# Fitting a helical minibinder to a TACK group cytoplasmic protein

Target sequence: MVEHILKVAPKSAKVVFENEKIRVIEVVMRKGQKLAMHSHMPNLAYGITSSKFRSTSPDGKSGVVKMKQGETSWSDGSSHSVENLGGLSRLLSIELKG

Starting binder, 89 residues: MSAELEALMAAVLLDTLDRARRGRLSAEEMLEAFEEQSENVFEQSRLSPEDREIFERYMEKKRDARGKSPEEVERELYRYYEEARREGF

Modelled complex:
Amino acid sequence: MVEHILKVAPKSAKVVFENEKIRVIEVVMRKGQKLAMHSHMPNLAYGITSSKFRSTSPDGKSGVVKMKQGETSWSDGSSHSVENLGGLSRLLSIELKG
Amino acid sequence: MSAELEALMAAVLLDTLDRARRGRLSAEEMLEAFEEQSENVFEQSRLSPEDREIFERYMEKKRDARGKSPEEVERELYRYYEEARREGF
């Protein structure tokens, strides 16, 4: 079982808001920073900054993911490791408690 | 109101508060940032017609920074978000 990002990367990911319907996690990564394999619950991602990442899945497949500032993106949840290929990255991962 | 709409409204609120703290924005600058980011998110979103109307009313709600501290505006933005969630504007 791949651990949640809050457990794997507590220095980079923290809860910044929570109510009965959502939990908002801010993820901050410095230029070149890598985060070890971690998981996300289903979430809406929001780019506070623009970002460019190399994302590597558990099977070793790798790809580049870009997010523009202000961009929103739905994710059904997944596990990956990441490397920040750009400058300082700030994004929100908004988990829906359904 | 859909969970996606609630998440988008939360994203705008929290981005605005982050910018305000990092930039030490005045109350007026906070409301300007909130309006700008709301419009940006609205333009990108693929919301149902019903959720689009709710978001438009939320964006168009009259807000006033006059005589307020940044902290007061922050509390009002949280309150407005919570009201929208419960009422479905």

The target is a cytoplasmic protein, or one domain of it, from the TACK group of archaea. The site lies mostly on its strands, where Phe17, Leu44, Tyr46, Ile94 and Leu96 offer nonpolar surface alongside the polar Lys21, Gln69 and Arg90. The binder meets it with helices 1, 2 and 4.

Nothing here is measured: all structures and outcomes are computed. Each candidate adds mutations to the best binder so far, called the parent sequence, and is compared with it.

## The strand face around target Tyr46 and Phe17

Does combining E6S, D15N and V41I weaken binding? Binder Glu6 forms a salt bridge with target Lys21, Asp15 hydrogen-bonds to target Tyr46 and rests against Ile48, and Val41 touches the same tyrosine.

Prediction: Yes, much weaker, with no reliable placement on the target. Losing two carboxylates may matter, but the three effects cannot be separated.

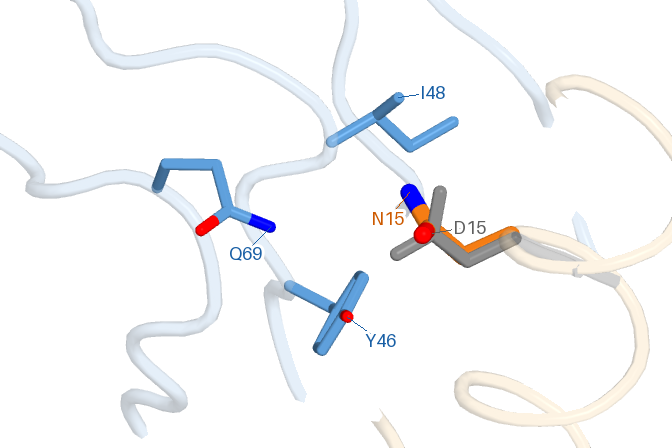
D15N overlaid on the parent's pose, with the old side chain gray, the new one orange, and target Tyr46, Ile48 and Gln69 blue. Dashes in these pictures mark polar contacts in a single prediction; the text goes by what most predictions agree on, which may be fewer bonds.

Is A3E with Y78G better, worse or equivalent? Binder Ala3, early in helix 1, touches target Leu96, while Tyr78 in helix 4 leans on target Phe17.

Prediction: Roughly equivalent, so neither is kept. Glu3 retains its contact and hydrogen-bonds to the backbone of target Gly98. Gly78 makes no lasting contact, and binder Arg22 stops packing against target Arg90. Gains and losses may cancel.

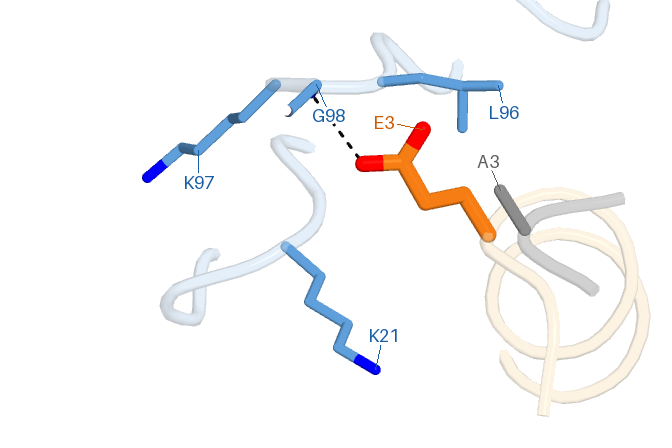
A3E beside target Lys21, Leu96, Lys97 and Gly98.

Would ordering E6N with A10M give a better binder? Glu6 pairs with target Lys21, and binder Ala10 grazes target Ile22.

Prediction: No, a far worse one. Met10 packs against target Phe17 and Ile22, and binder Tyr81 gains a hydrogen bond to target Asn19, but Asn6 only brushes the target. The lost salt bridge or the added bulk could be responsible.

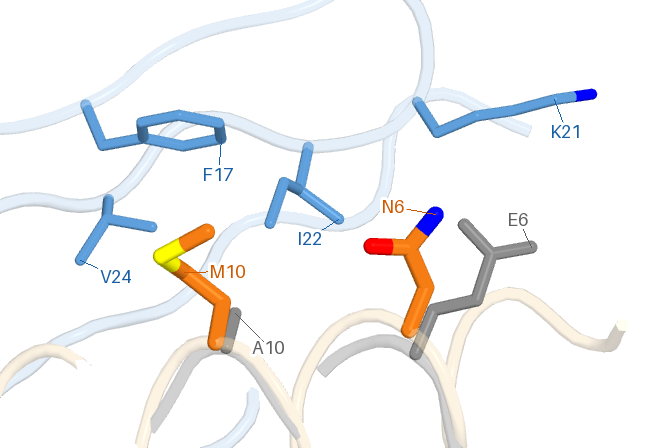
A10M and E6N with target Phe17, Lys21 and Ile22.

Will the target be bound less tightly after A11M and D15K? Binder Ala11 and Asp15 both lie against target Tyr46.

Prediction: Yes, far less tightly, and the binding mode becomes uncertain. Two long side chains may crowd the tyrosine, and lysine cannot accept a hydrogen bond as aspartate can.

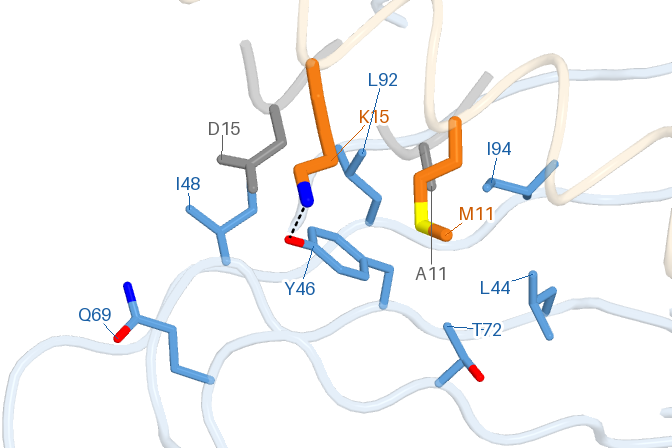
A11M and D15K near target Leu44, Tyr46 and Ile48.

Does L14W with D15Q make a weaker binder? Binder Leu14 sits on target Phe17 and Val24, while Asp15 bonds to target Tyr46.

Prediction: Yes, much weaker, without a dependable pose. Tryptophan may be too bulky, or glutamine's extra length may misplace the polar group.

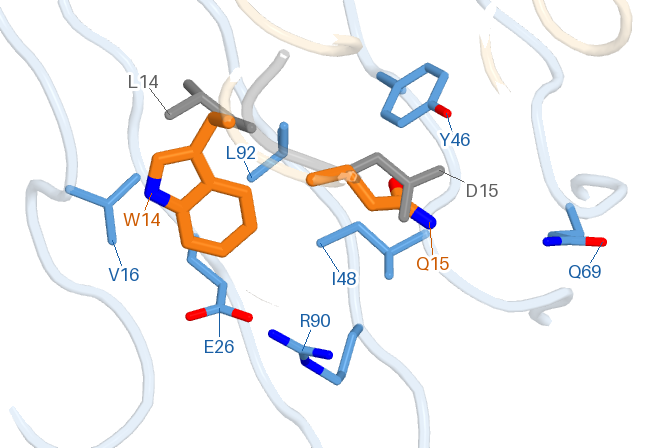
L14W and D15Q near target Val16, Tyr46 and Leu92.

How does L8Q with D15E compare: better, worse or equivalent? Binder Leu8 covers target Leu44 and Thr72, and Asp15 meets target Tyr46 and Ile48.

Prediction: Far worse, with the docking unresolved. Keeping the negative charge is not enough here, perhaps because glutamate is too long or because Gln8 puts an amide on a largely nonpolar patch.

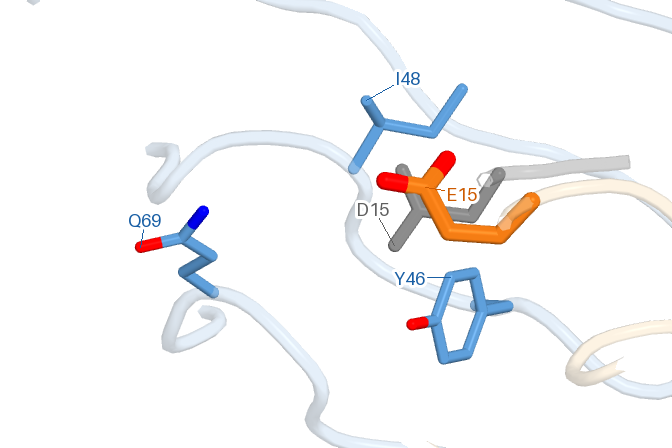
D15E beside target Tyr46, Ile48 and Gln69.

Would L14M with N40F improve on the parent sequence? Leu14 contacts target Phe17 and Val24, while binder Asn40 in helix 2 skims target Gln69 and Gly70.

Prediction: No, it is about equivalent, and the parent stays. Met14 keeps target Phe17, and Phe40 settles on target Gly70. Flexible, nonpolar methionine seems an acceptable substitute for leucine.

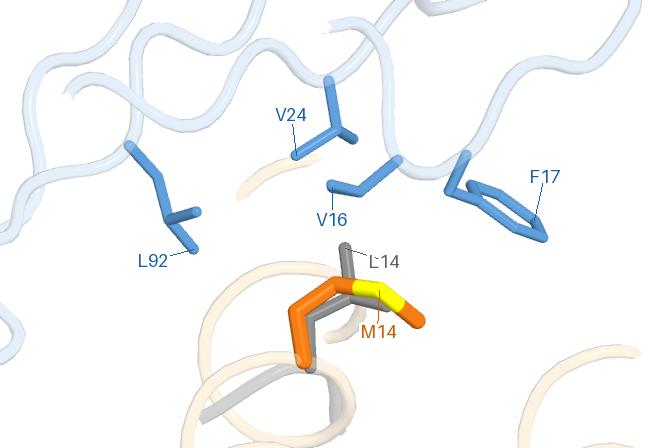
L14M among target Val16, Phe17, Val24 and Leu92.

Will L14T, D15T and Q37N loosen the hold on the target? Leu14 touches target Phe17 and Val24, while binder Asp15 and Gln37 both hydrogen-bond to target Tyr46.

Prediction: Yes, greatly, and no trustworthy pose emerges. The shorter side chains may miss their partners, and threonine tends to destabilize helices.

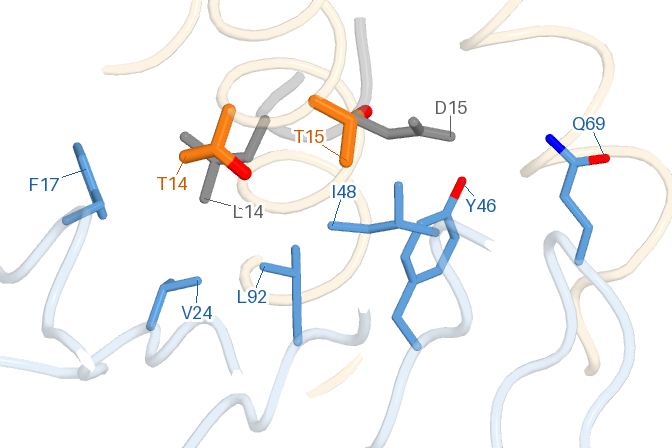
D15T and L14T with target Phe17, Val24 and Tyr46.

Do E4Y and A10E weaken binding? Binder Glu4 and Ala10 make only glancing contact with target Leu44 and Ile22, respectively.

Prediction: Yes, by a wide margin. Tyr4 packs against target Leu44 and Glu10 against target Phe17 and Ile22, but binder Ala7 loses Leu44 and binder Tyr81 loses Phe17. Together with A10M, this suggests little room at position 10.

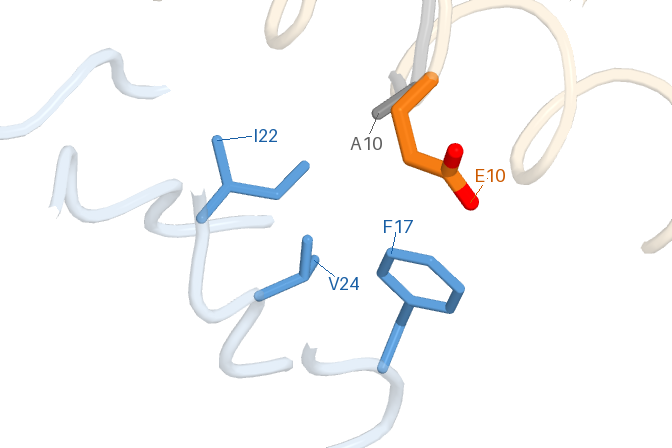
A10E facing target Phe17, Ile22 and Val24.

Are G23A, V41I and Y78F together better, worse or equivalent? Binder Gly23 has no stable target contact, Val41 meets target Tyr46, and Tyr78 meets target Phe17.

Prediction: Far worse. Ile41 and Phe78 keep the same partners and Ala23 gains none, so the contacts do not explain the drop.

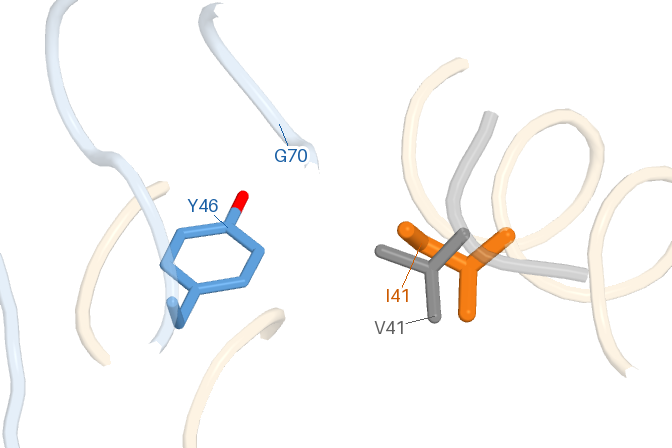
V41I beside target Tyr46 and Gly70.

## The loops at target Lys21 and Gln69

Would ordering A3L with V73I give a better binder? Ala3 touches target Leu96, while binder Val73 in helix 4 has no regular partner on the target.

Prediction: Yes, a better one, and it becomes the parent sequence. Leu3 reaches target Lys21 as well as Leu96, while Ile73 stays out of contact. Binder Asp15 gains a hydrogen bond to target Gln69, and Ala7 loses target Leu44. Leucine's longer nonpolar reach plausibly helps, though neither mutation is tested alone.

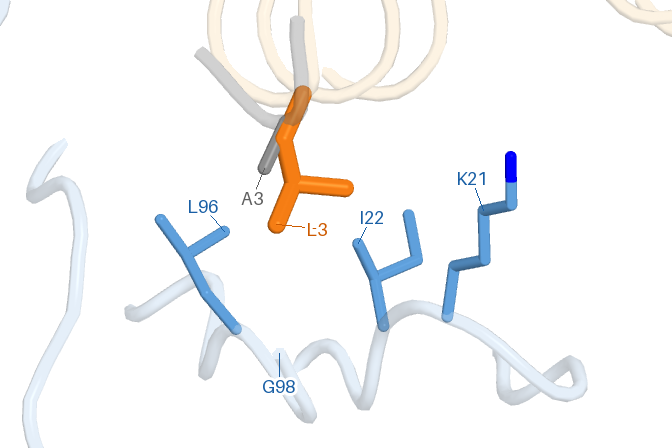
A3L with target Lys21, Ile22, Leu96 and Gly98.

Will the target be held less tightly after E6Q and R22M? In this parent, Glu6 rests against target Lys21, and binder Arg22 lies on target Arg90 despite their like charges.

Prediction: Yes, far less tightly. Gln6 keeps its packing, Met22 hardly reaches Arg90, and binder Asp18 gains a salt bridge to that arginine. Any relief from repulsion may be outweighed by losing the charge at 6 or the packing at 22.

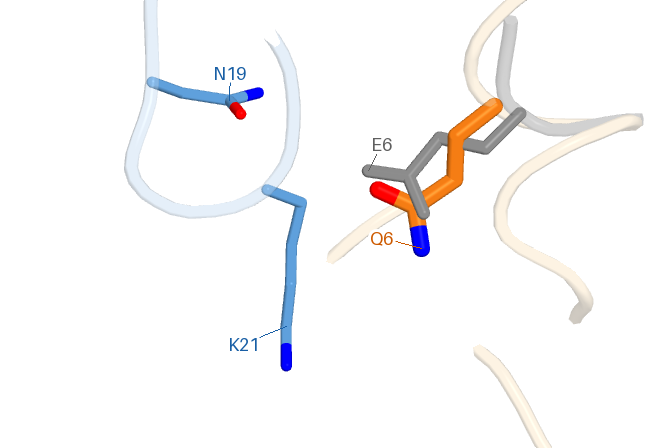
E6Q near target Asn19 and Lys21.

Does L3A with Q44R make a weaker binder? Leu3 spans target Lys21 and Leu96, and binder Gln44 hydrogen-bonds to the backbone of target Gln69.

Prediction: Yes, weaker. Ala3 retains only Leu96, and Arg44 merely skirts target Lys68 through Glu71. Either the reduced packing or the missing hydrogen bond could account for it.

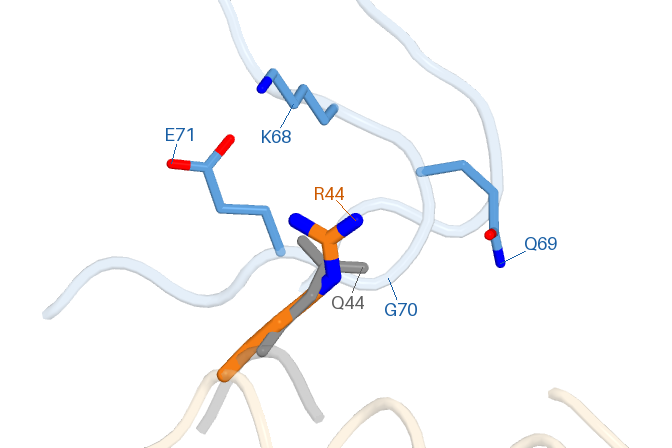
Q44R alongside target Lys68, Gln69, Gly70 and Glu71.

## Along binder helix 1 and its neighbors

Is the combination of E4R, L8F and L14M better, worse or equivalent? Glu4 grazes target Leu44, Leu8 covers target Leu44 and Thr72, and Leu14 meets target Phe17 and Val24.

Prediction: Far worse. Arg4 reaches target Trp74, Phe8 keeps its partners, and Met14 touches target Val16, Phe17 and Leu92. Among other shifts, binder Val41 leaves target Tyr46, and binder Asp15 and Asn40 lose their bonds to target Gln69. Bulk at 4 or 8 may displace the binder.

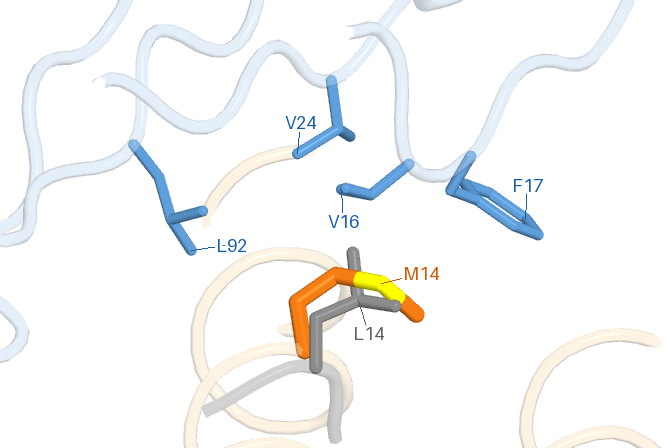
L14M near target Val16, Phe17, Val24 and Leu92.

Would M9L, L14M and S45A give a better binder? Leu14 sits on target Phe17 and Val24, whereas binder Met9 in helix 1 and Ser45 in a loop lack persistent target contacts.

Prediction: Yes, and all three join the parent sequence. Met14 lies against target Val16 and Phe17, Leu9 and Ala45 remain uninvolved, and Asp15 loses its bond to target Gln69. Methionine may fit this patch well, but its mixed results elsewhere leave the credit uncertain; the other mutations could act through the binder's fold.

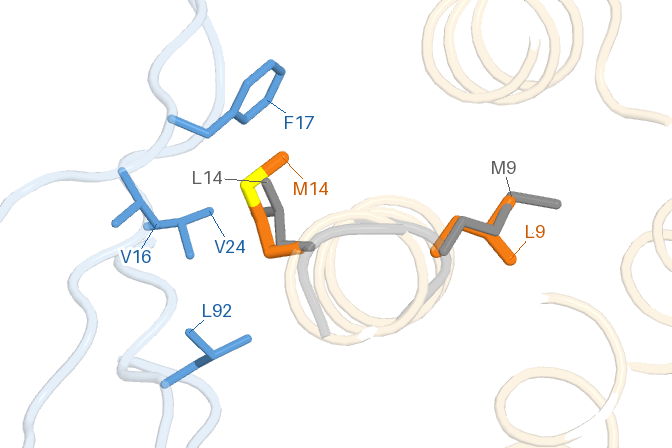
L14M and M9L with target Val16, Phe17, Val24 and Leu92.

Will binding be looser after E4D, R22H and Y78W? Glu4 now lacks a steady partner, Arg22 lies on target Arg90, and Tyr78 on target Phe17.

Prediction: Yes, much looser, with no credible docking. Histidine's shorter reach or tryptophan's bulk could contribute, but the cause is unresolved.

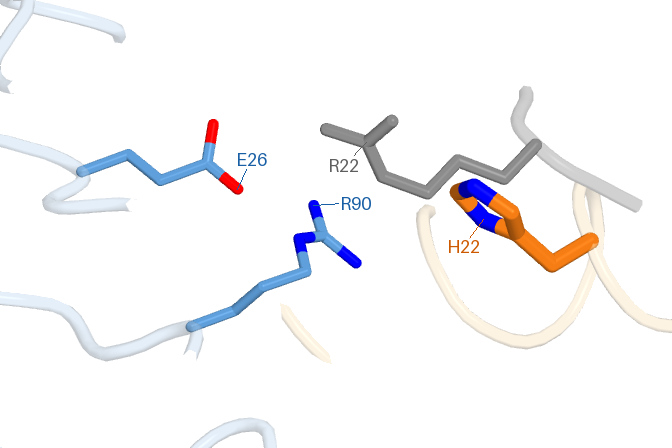
R22H near target Glu26 and Arg90.

Does A7N with V41L weaken binding? Binder Ala7 nestles against target Ile94, and Val41 against target Tyr46.

Prediction: Yes, severely, leaving the pose uncertain. Position 7 may have room only for a small side chain, although leucine at 41 may also fit poorly.

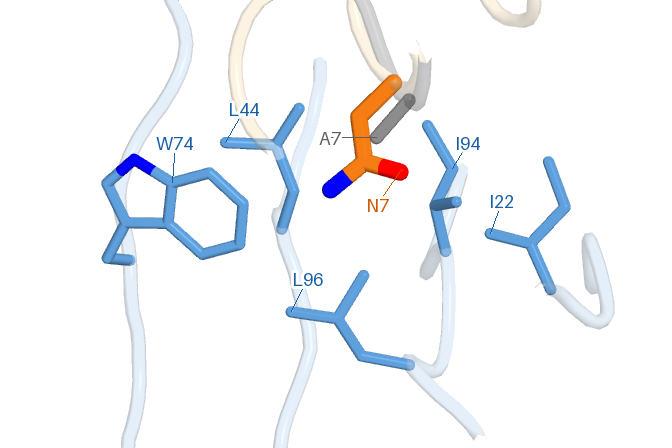
A7N overlaid on the parent's pose, near target Leu44, Ile94 and Leu96.

Is L13V with Y78F better, worse or equivalent? Binder Leu13 makes no sustained target contact, and Tyr78 rests on target Phe17.

Prediction: Far worse. Phe78 keeps that contact and Val13 gains none. Binder Glu6 goes from a salt bridge to simple packing with target Lys21, while Asp18 pairs with target Arg90. Valine may unsettle helix 1. Y78F also appears in an earlier poor candidate, yet Y78G with A3E is tolerated, so the missing hydroxyl alone is a doubtful explanation.

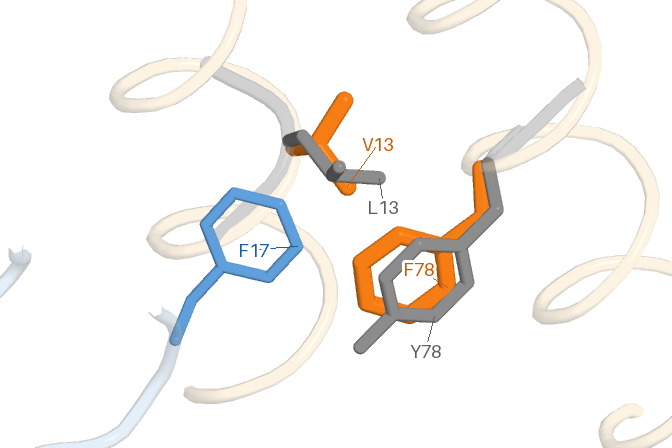
Y78F and L13V with target Phe17.

Would ordering A7V, R19F and Y78V improve binding? Ala7 touches target Ile94, binder Arg19 hydrogen-bonds to the backbone of target Ile48, and Tyr78 meets target Phe17.

Prediction: No, the candidate is far worse and cannot be placed with confidence. Phenylalanine cannot supply arginine's hydrogen bond, and valine, like asparagine, may overfill position 7.

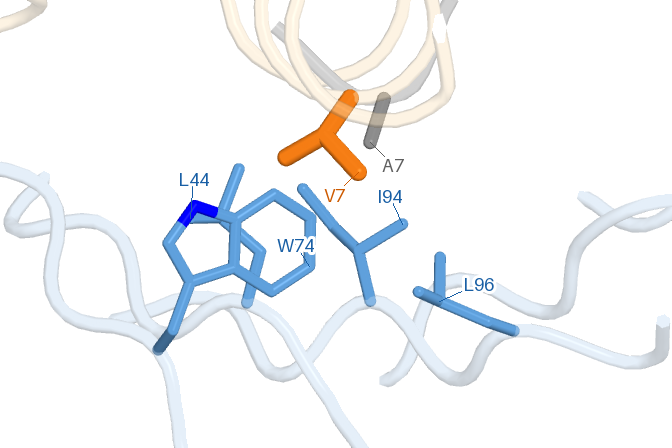
A7V overlaid on the parent's pose, near target Leu44, Trp74 and Ile94.

## The whole interface

The best design overall: MSLELEALLAAVLMDTLDRARRGRLSAEEMLEAFEEQSENVFEQARLSPEDREIFERYMEKKRDARGKSPEEIERELYRYYEEARREGF

It carries A3L, M9L, L14M, S45A and V73I, and is predicted to bind far better than the starting binder, with a confidently modelled interface.

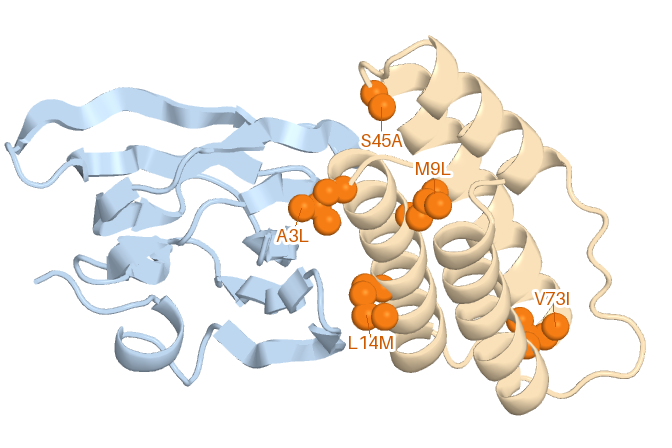
The final complex, with the target pale blue, the binder pale orange, and side chains that differ from the start as orange spheres.

The predictions favor a nonpolar stripe along binder helix 1: Leu3 on target Lys21 and Leu96, Leu8 on target Leu44 and Thr72, and methionine or leucine at 14 on target Phe17, with small alanines at 7, 10 and 11. Binder Ala11, Asp15 and Val41 gather around target Tyr46, while binder Tyr78 and Tyr81 cover target Phe17.

The favored polar contacts join binder Asp15 to target Tyr46, Glu6 to target Lys21, Arg85 to target Glu20, Arg19 to the backbone of target Ile48, and binder Gln37, Asn40 and Gln44 to target Gln69.

The predictions disfavor replacing Asp15, Glu6 or Val41, or enlarging those alanines, although each warning rests on combined mutations. Extra contacts alone do not ensure a better predicted binder: both gains come from modest nonpolar substitutions that leave these positions intact.